The target is a MarR-family transcriptional regulator from Carnobacteriaceae, a DNA-binding protein of which this sequence may be just one domain. The site is a mostly helical stretch near its C-terminus.

Target sequence: MDYEVSSHDLLVKMEEFHNHYGKLMHTVLSKHSVNQSAFLIMKTIKDEKKTLKELTAITSLDKSTLSRQVNALGKKGWLLKEVGSDKRFSYLSLTEEALTLTNTLLFEIEQQLGYILRGWPTDEKQLFLVLLGRANRSMSQFETQLKEETARR

The starting design is a 69-residue minibinder: SPEAERLKALIRIGIELVAILEEELAETGNPEVAREIAILKDRIRSLAQRLRALGAGPELYREGMRVAN

Modelled complex:
Amino acid sequence: MDYEVSSHDLLVKMEEFHNHYGKLMHTVLSKHSVNQSAFLIMKTIKDEKKTLKELTAITSLDKSTLSRQVNALGKKGWLLKEVGSDKRFSYLSLTEEALTLTNTLLFEIEQQLGYILRGWPTDEKQLFLVLLGRANRSMSQFETQLKEETARR
Amino acid sequence: SPEAERLKALIRIGIELVAILEEELAETGNPEVAREIAILKDRIRSLAQRLRALGAGPELYREGMRVAN
Repeated sequence: MDYEVSSHDLLVKMEEFHNHYGKLMHTVLSKHSVNQSAFLIMKTIKDEKKTLKELTAITSLDKSTLSRQVNALGKKGWLLKEVGSDKRFSYLSLTEEALTLTNTLLFEIEQQLGYILRGWPTDEKQLFLVLLGRANRSMSQFETQLKEETARR
Repeated sequence: SPEAERLKALIRIGIELVAILEEELAETGNPEVAREIAILKDRIRSLAQRLRALGAGPELYREGMRVAN
């Protein structure tokens, strides 16, 4: 008898995965006294400086949370704030210390993921990667569709 | 054999996914999709060769190799 996969079954597994992913992140980040919102900000700007407006859009963090985290990161010496040629725009970037820390955190998370999946045959990891990519693109496509419908109203 | 049936299942899933992703690539031109197709084709080739070595499923071996090449 073929088993039909319901949206409920998928939701249960996605919620469990999200929780375990959060625990993995917490384990690595807390060791370095970095919270998840701070890490998200640092990861987002590590390769290219961004305005606060751009960060709000990308991270989906509310404005008060983002402002508080940016200020805290600045006090730790991890963010640089530069006023652009138009004084209404300020850009945020990482200090060299913060860039090194961000890359260290990314490396450690990747190492733990590799250890967790060490018993998986290569075939299974490759299939998982492809299916995750497809799921992420489907979600992103839906999000874009919603934005276009909202913009046309 | 259990191994042969496992290999057949993985090959069939892989072939179906390649077809789906090739349509997505044609529609979007997304290089991430192209990379995923290449990964799948490499695995289909490996799986098909392992299936042939077991002396099982010659039809599926040939289809897998056609899709992978």

All structures here are computed, and every statement about binding rests on a prediction of the interface, not on a measurement. Each trial mutates the best binder so far, called the parent. At first, the parent has no reliable placement on the target.

What happens with R to I at position 35 and I to Q at position 39? Both sit in the binder's second helix, with no dependable contacts. Predicted binding is essentially unchanged, and the parent stays. The variant cannot be placed either, so we learn little about these positions.

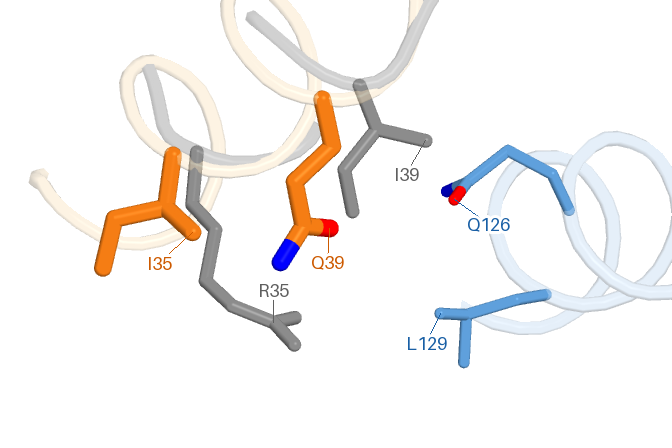
Binder mutations R35I and I39Q near target Q126 and L129, with old side chains gray, new ones orange and target residues blue. Dashes in these pictures mark polar contacts in a single prediction; the description keeps to bonds found in a majority of the models.

What about I to L at position 13, L to M at position 40 and R to A at position 50? The first is in helix 1 and the others in helix 2, none with an established partner. The modelled interaction stays about level, and the parent is kept. Exchanging two hydrophobic side chains and trimming an arginine leaves the placement just as uncertain.

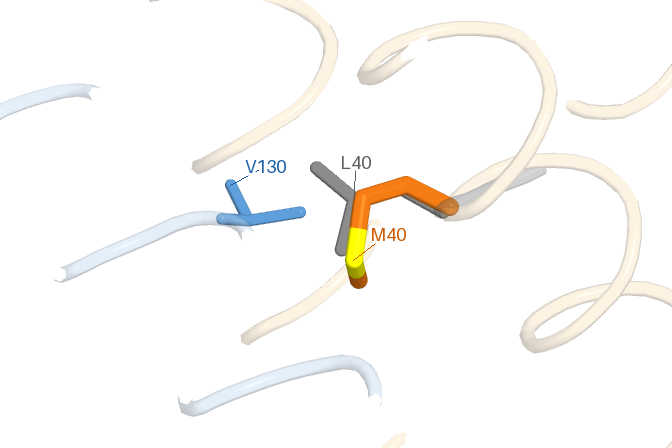
Binder mutation L40M beside target V130.

How does the binder take L to K at position 21 with L to F at position 40? Neither leucine, one in each helix, has a known contact yet. The variant is predicted to bind worse and is dropped. It also lacks a reliable pose, so contacts cannot say whether the charge or the ring is responsible.

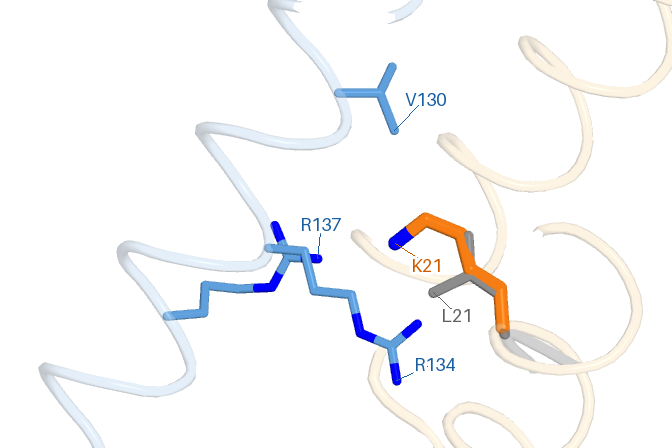
Binder mutation L21K near target V130, R134 and R137, with the old binder laid onto the new pose.

What comes of K to E at position 8, E to K at position 22 and V to I at position 33? The two charge reversals are in helix 1, the valine is in helix 2, and none has a defined contact. Predicted binding is stronger, and this becomes the parent. The binder now has a credible pose, with I33 against target R137, while E8 and K22 make no lasting contact. Isoleucine's extra carbon may help it reach the arginine's hydrocarbon stem, though the three mutations share the credit.

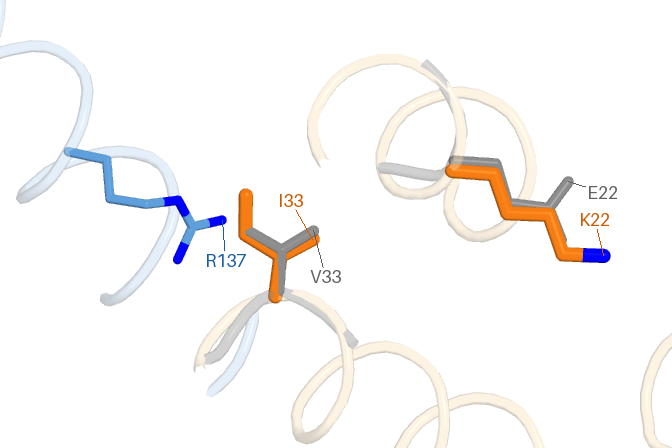
Binder mutations V33I and E22K, with target R137.

What do E to W at position 36 and I to T at position 39 do? In helix 2, E36 rests on target V130 and forms a salt bridge with R137, while I39 lies against Q126. The modelled interaction gets much weaker, and both mutations are discarded. The pose becomes uncertain, plausibly because tryptophan cannot pair with a charge and threonine offers less packing surface.

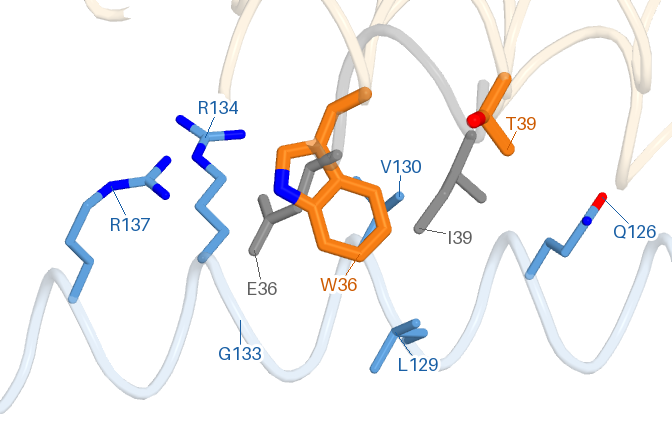
Binder mutations E36W and I39T among target Q126, V130, R134 and R137.

Next, what of L to I at position 17, L to P at position 21 and L to I at position 40? L17 touches target V130 and R134, L21 touches R134, and L40 touches V130. This binder is predicted to bind far worse, so the parent stands. No dependable pose remains. Proline, which disrupts helical hydrogen bonding, is the obvious suspect, but the isoleucines also branch closer to the backbone and may fit poorly.

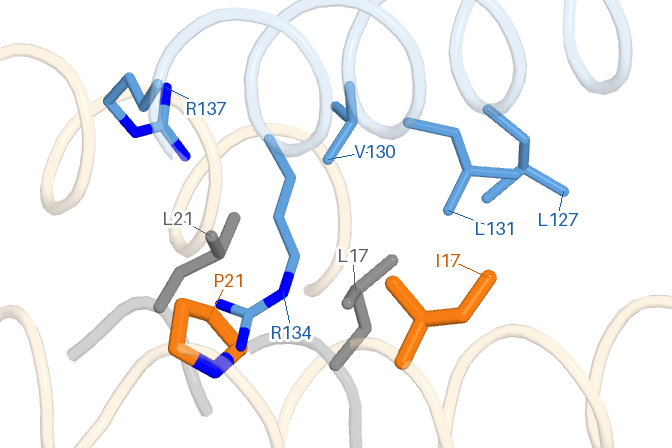
Binder mutations L17I and L21P facing target V130, L131 and R134.

How do L to V at position 17 and I to Q at position 39 fare? The leucine lies on target V130 and R134, and the isoleucine on Q126. Predicted binding is weaker, and the variant, which has no trustworthy pose, is set aside. Valine is shorter and glutamine more polar, so either could reduce hydrophobic packing.

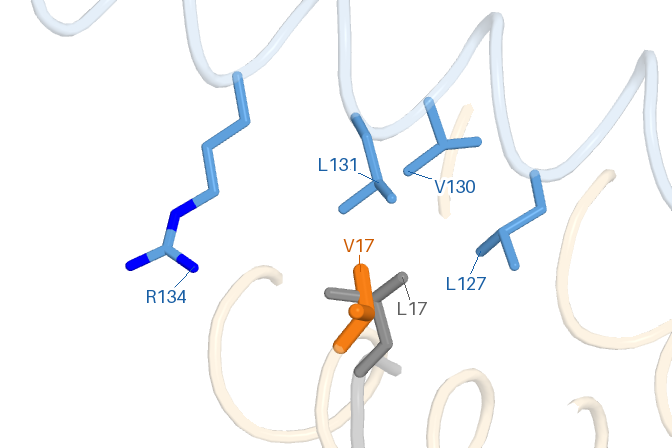
Binder mutation L17V near target L127, V130, L131 and R134.

What follows from L to W at position 21 and L to H at position 47? These leucines lean on target R134 and D123, respectively. The modelled interaction weakens sharply, and neither mutation is kept. The binder can no longer be placed with confidence; perhaps the rigid rings fit badly where leucine did.

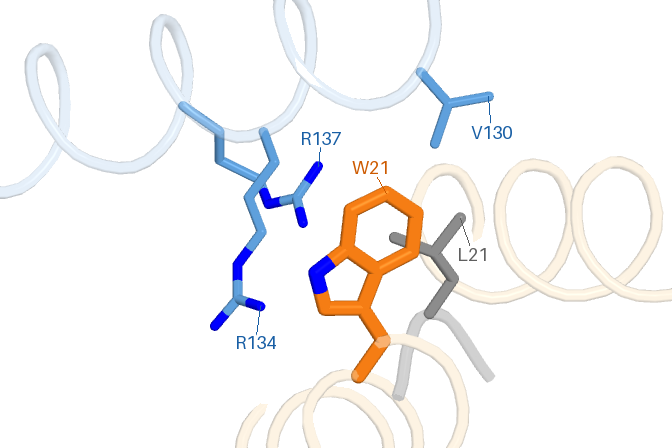
Binder mutation L21W near target V130, R134 and R137.

What is the effect of I to D at position 20, E to I at position 24 and D to I at position 42? I20 only grazes target R134, E24 packs and forms a salt bridge with R137, and D42 hydrogen-bonds to Q126. Predicted binding is much weaker, so the parent continues. The pose dissolves. The isoleucines cannot make those polar interactions, and aspartate may destabilize helix 1, but the causes cannot be separated.

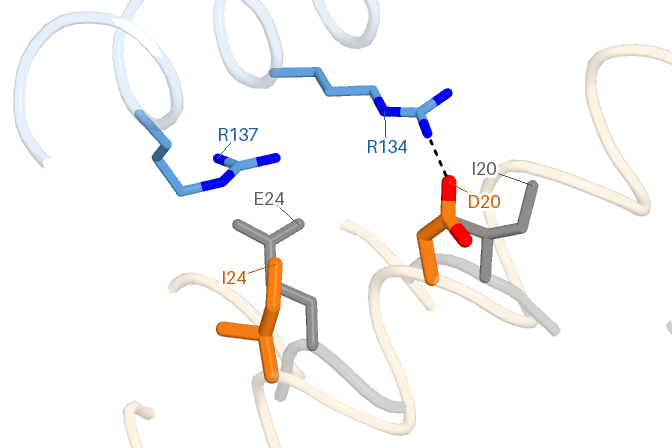
Binder mutations E24I and I20D beside target R134 and R137.

And E to M at position 24 with I to Y at position 39? The glutamate pairs with target R137, and the isoleucine sits against Q126. The variant is predicted to bind much worse and is left behind. With no reliable pose to inspect, the lost charge and the bulkier tyrosine both remain possible explanations.

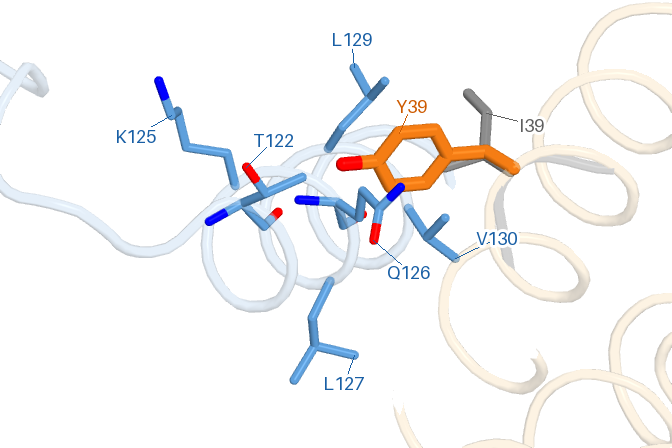
Binder mutation I39Y near target K125, Q126 and L129, with the variant laid onto the earlier design's pose.

What does R to M at position 43 do alone? This helix 2 arginine lies against target D123, Q126 and L127, and makes both a salt bridge and a backbone hydrogen bond to D123. Predicted binding is far stronger, and the variant becomes the parent. M43 packs against D123 and Q126. Elsewhere, binder R6 gains salt bridges to D123 and E124, and L17 leaves R134 and gains L131. Methionine is probably cheaper to bury than arginine, and it may free D123 to pair with R6.

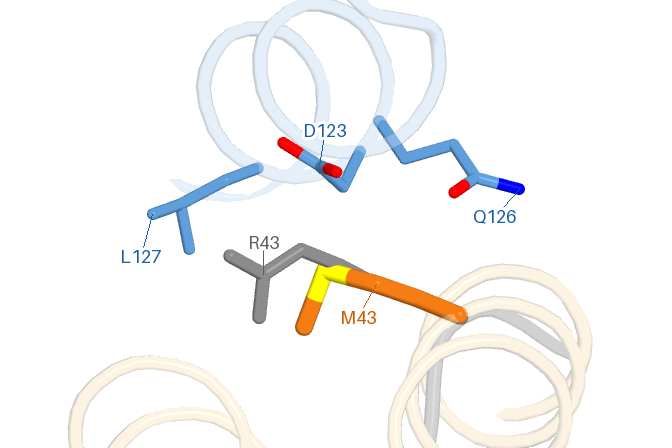
Binder mutation R43M beside target D123, Q126 and L127.

How about E to Q at position 24 and E to M at position 36? Both glutamates form salt bridges with target R137, and E36 also covers V130. The modelled interaction gets far weaker, and the parent is retained. M36 still touches V130, but Q24 merely brushes R134, against which binder I20 now packs in place of L21. Removing both negative charges from around R137 is the likely cost.

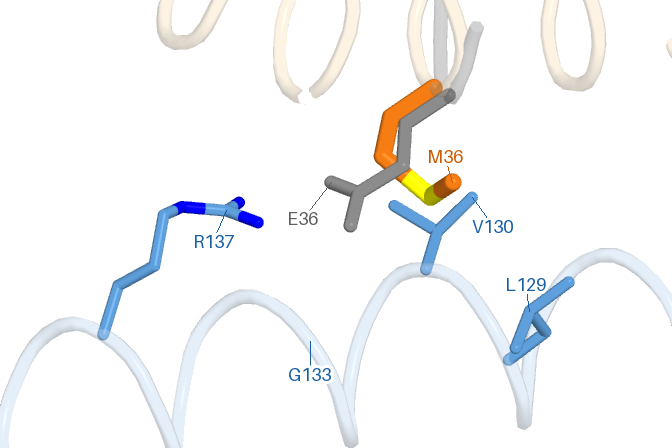
Binder mutation E36M near target V130, G133 and R137.

Where do L to A at position 7 and S to T at position 46 lead? Neither residue, in helix 1 and helix 2 respectively, touches the target consistently. This variant is predicted to bind better and takes over as parent. The new side chains make no steady contact either, and binder R50 loses a salt bridge to D123. The contacts do not explain the gain.

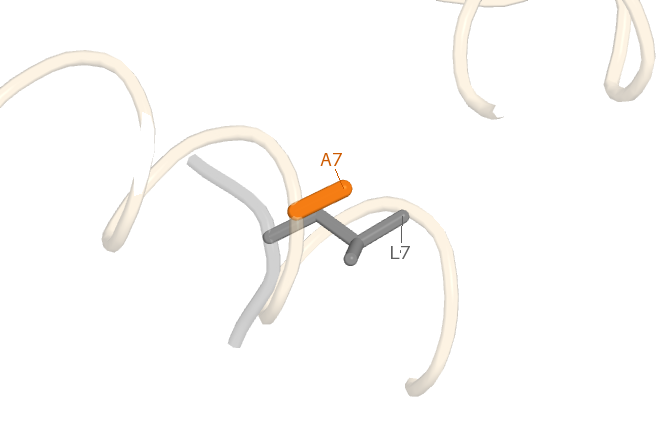
Binder mutation L7A, with no target residue close enough to draw.

What results from E to D at position 24, E to W at position 36 and L to H at position 47? Both glutamates pair with target R137, E36 also touches V130, and L47 rests on D123. Predicted binding drops steeply, and the set is rejected. Yet D24 keeps a salt bridge, W36 spreads over V130, G133 and R134, and H47 adds a hydrogen bond to D123. These contacts may fail to make up for the R137 salt bridges lost by both position 36 and binder E32.

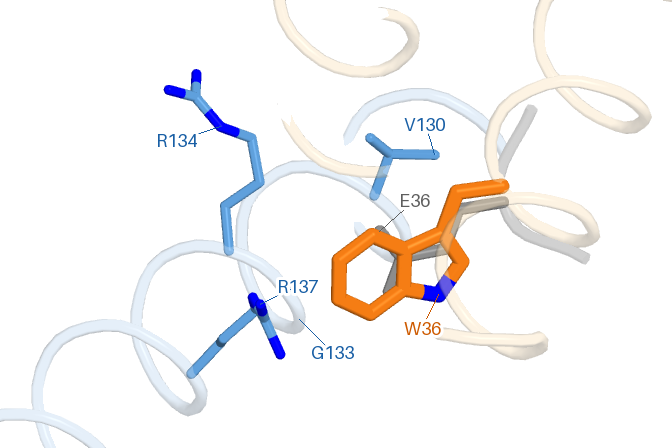
Binder mutation E36W against target V130, G133, R134 and R137.

What happens with L to D at position 17 and I to Q at position 39? L17 now lies against target L131, and I39 against Q126. The binder is predicted to bind far worse, and the parent holds. Its placement becomes uncertain, probably because a charge is costly to bury against leucine, though the glutamine may contribute.

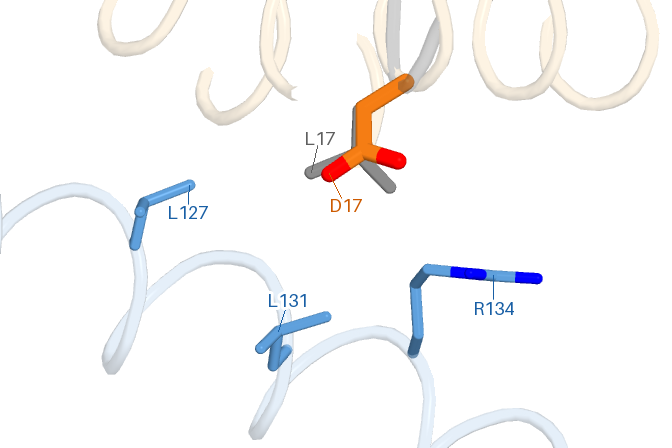
Binder mutation L17D near target L127, L131 and R134, with the variant laid onto the earlier design's pose.

What does E to D at position 24 do by itself? The glutamate packs against target R137 and forms a salt bridge with it. Predicted binding hardly moves, and the parent is kept. The shorter aspartate makes no steady contact, so this salt bridge seems dispensable, perhaps because binder E32 and E36 also serve R137. That points to W36 or H47 as the trouble in the earlier trial containing D24.

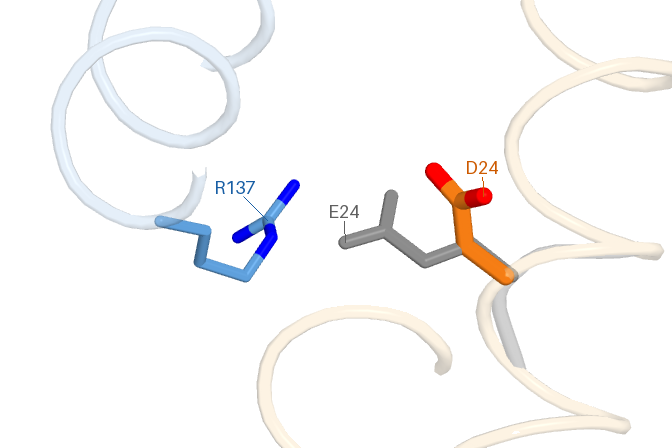
Binder mutation E24D beside target R137.

The best design overall carries L7A, K8E, E22K, V33I, R43M and S46T. It has a confidently modelled interface and is predicted to bind far better than the start.

Final sequence: SPEAERAEALIRIGIELVAILKEELAETGNPEIAREIAILKDMIRTLAQRLRALGAGPELYREGMRVAN

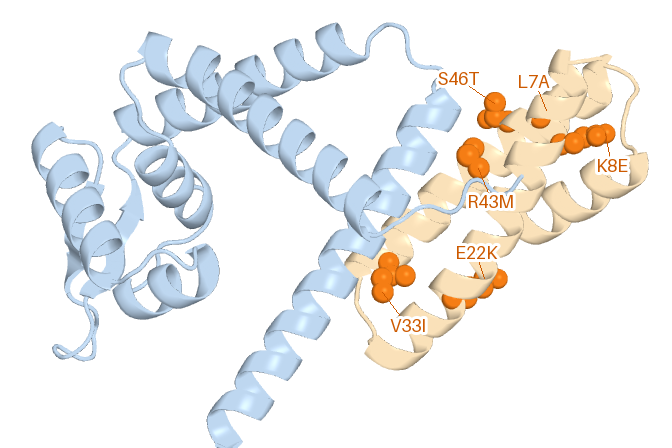
The whole final complex, with the target pale blue, the binder pale orange and side chains that differ from the start as orange spheres.

For this target, the predictions favor nonpolar packing along the site's helix, with complementary charges at either end. In the middle, binder L17 meets target L131, L21 meets R134, L40 meets V130, and I39 and the polar D42 meet Q126. At the acidic end, they favor methionine over arginine at binder position 43, the clearest single gain, with L10 and L47 against target D123 and R6 pairing with D123 and E124. At the basic end, they favor I33 and acidic side chains around target R137. Binder E36 looks especially worth keeping, alongside E32, while position 24 tolerates aspartate.

The predictions disfavor stripping negative charge from around R137, putting proline or a charge at binder position 17 or 21, and adding bulky rings at 21, 36, 39 or 47. Those warnings come from combined mutations, and only some of the pairings were tried, so each is an inference about the individual position.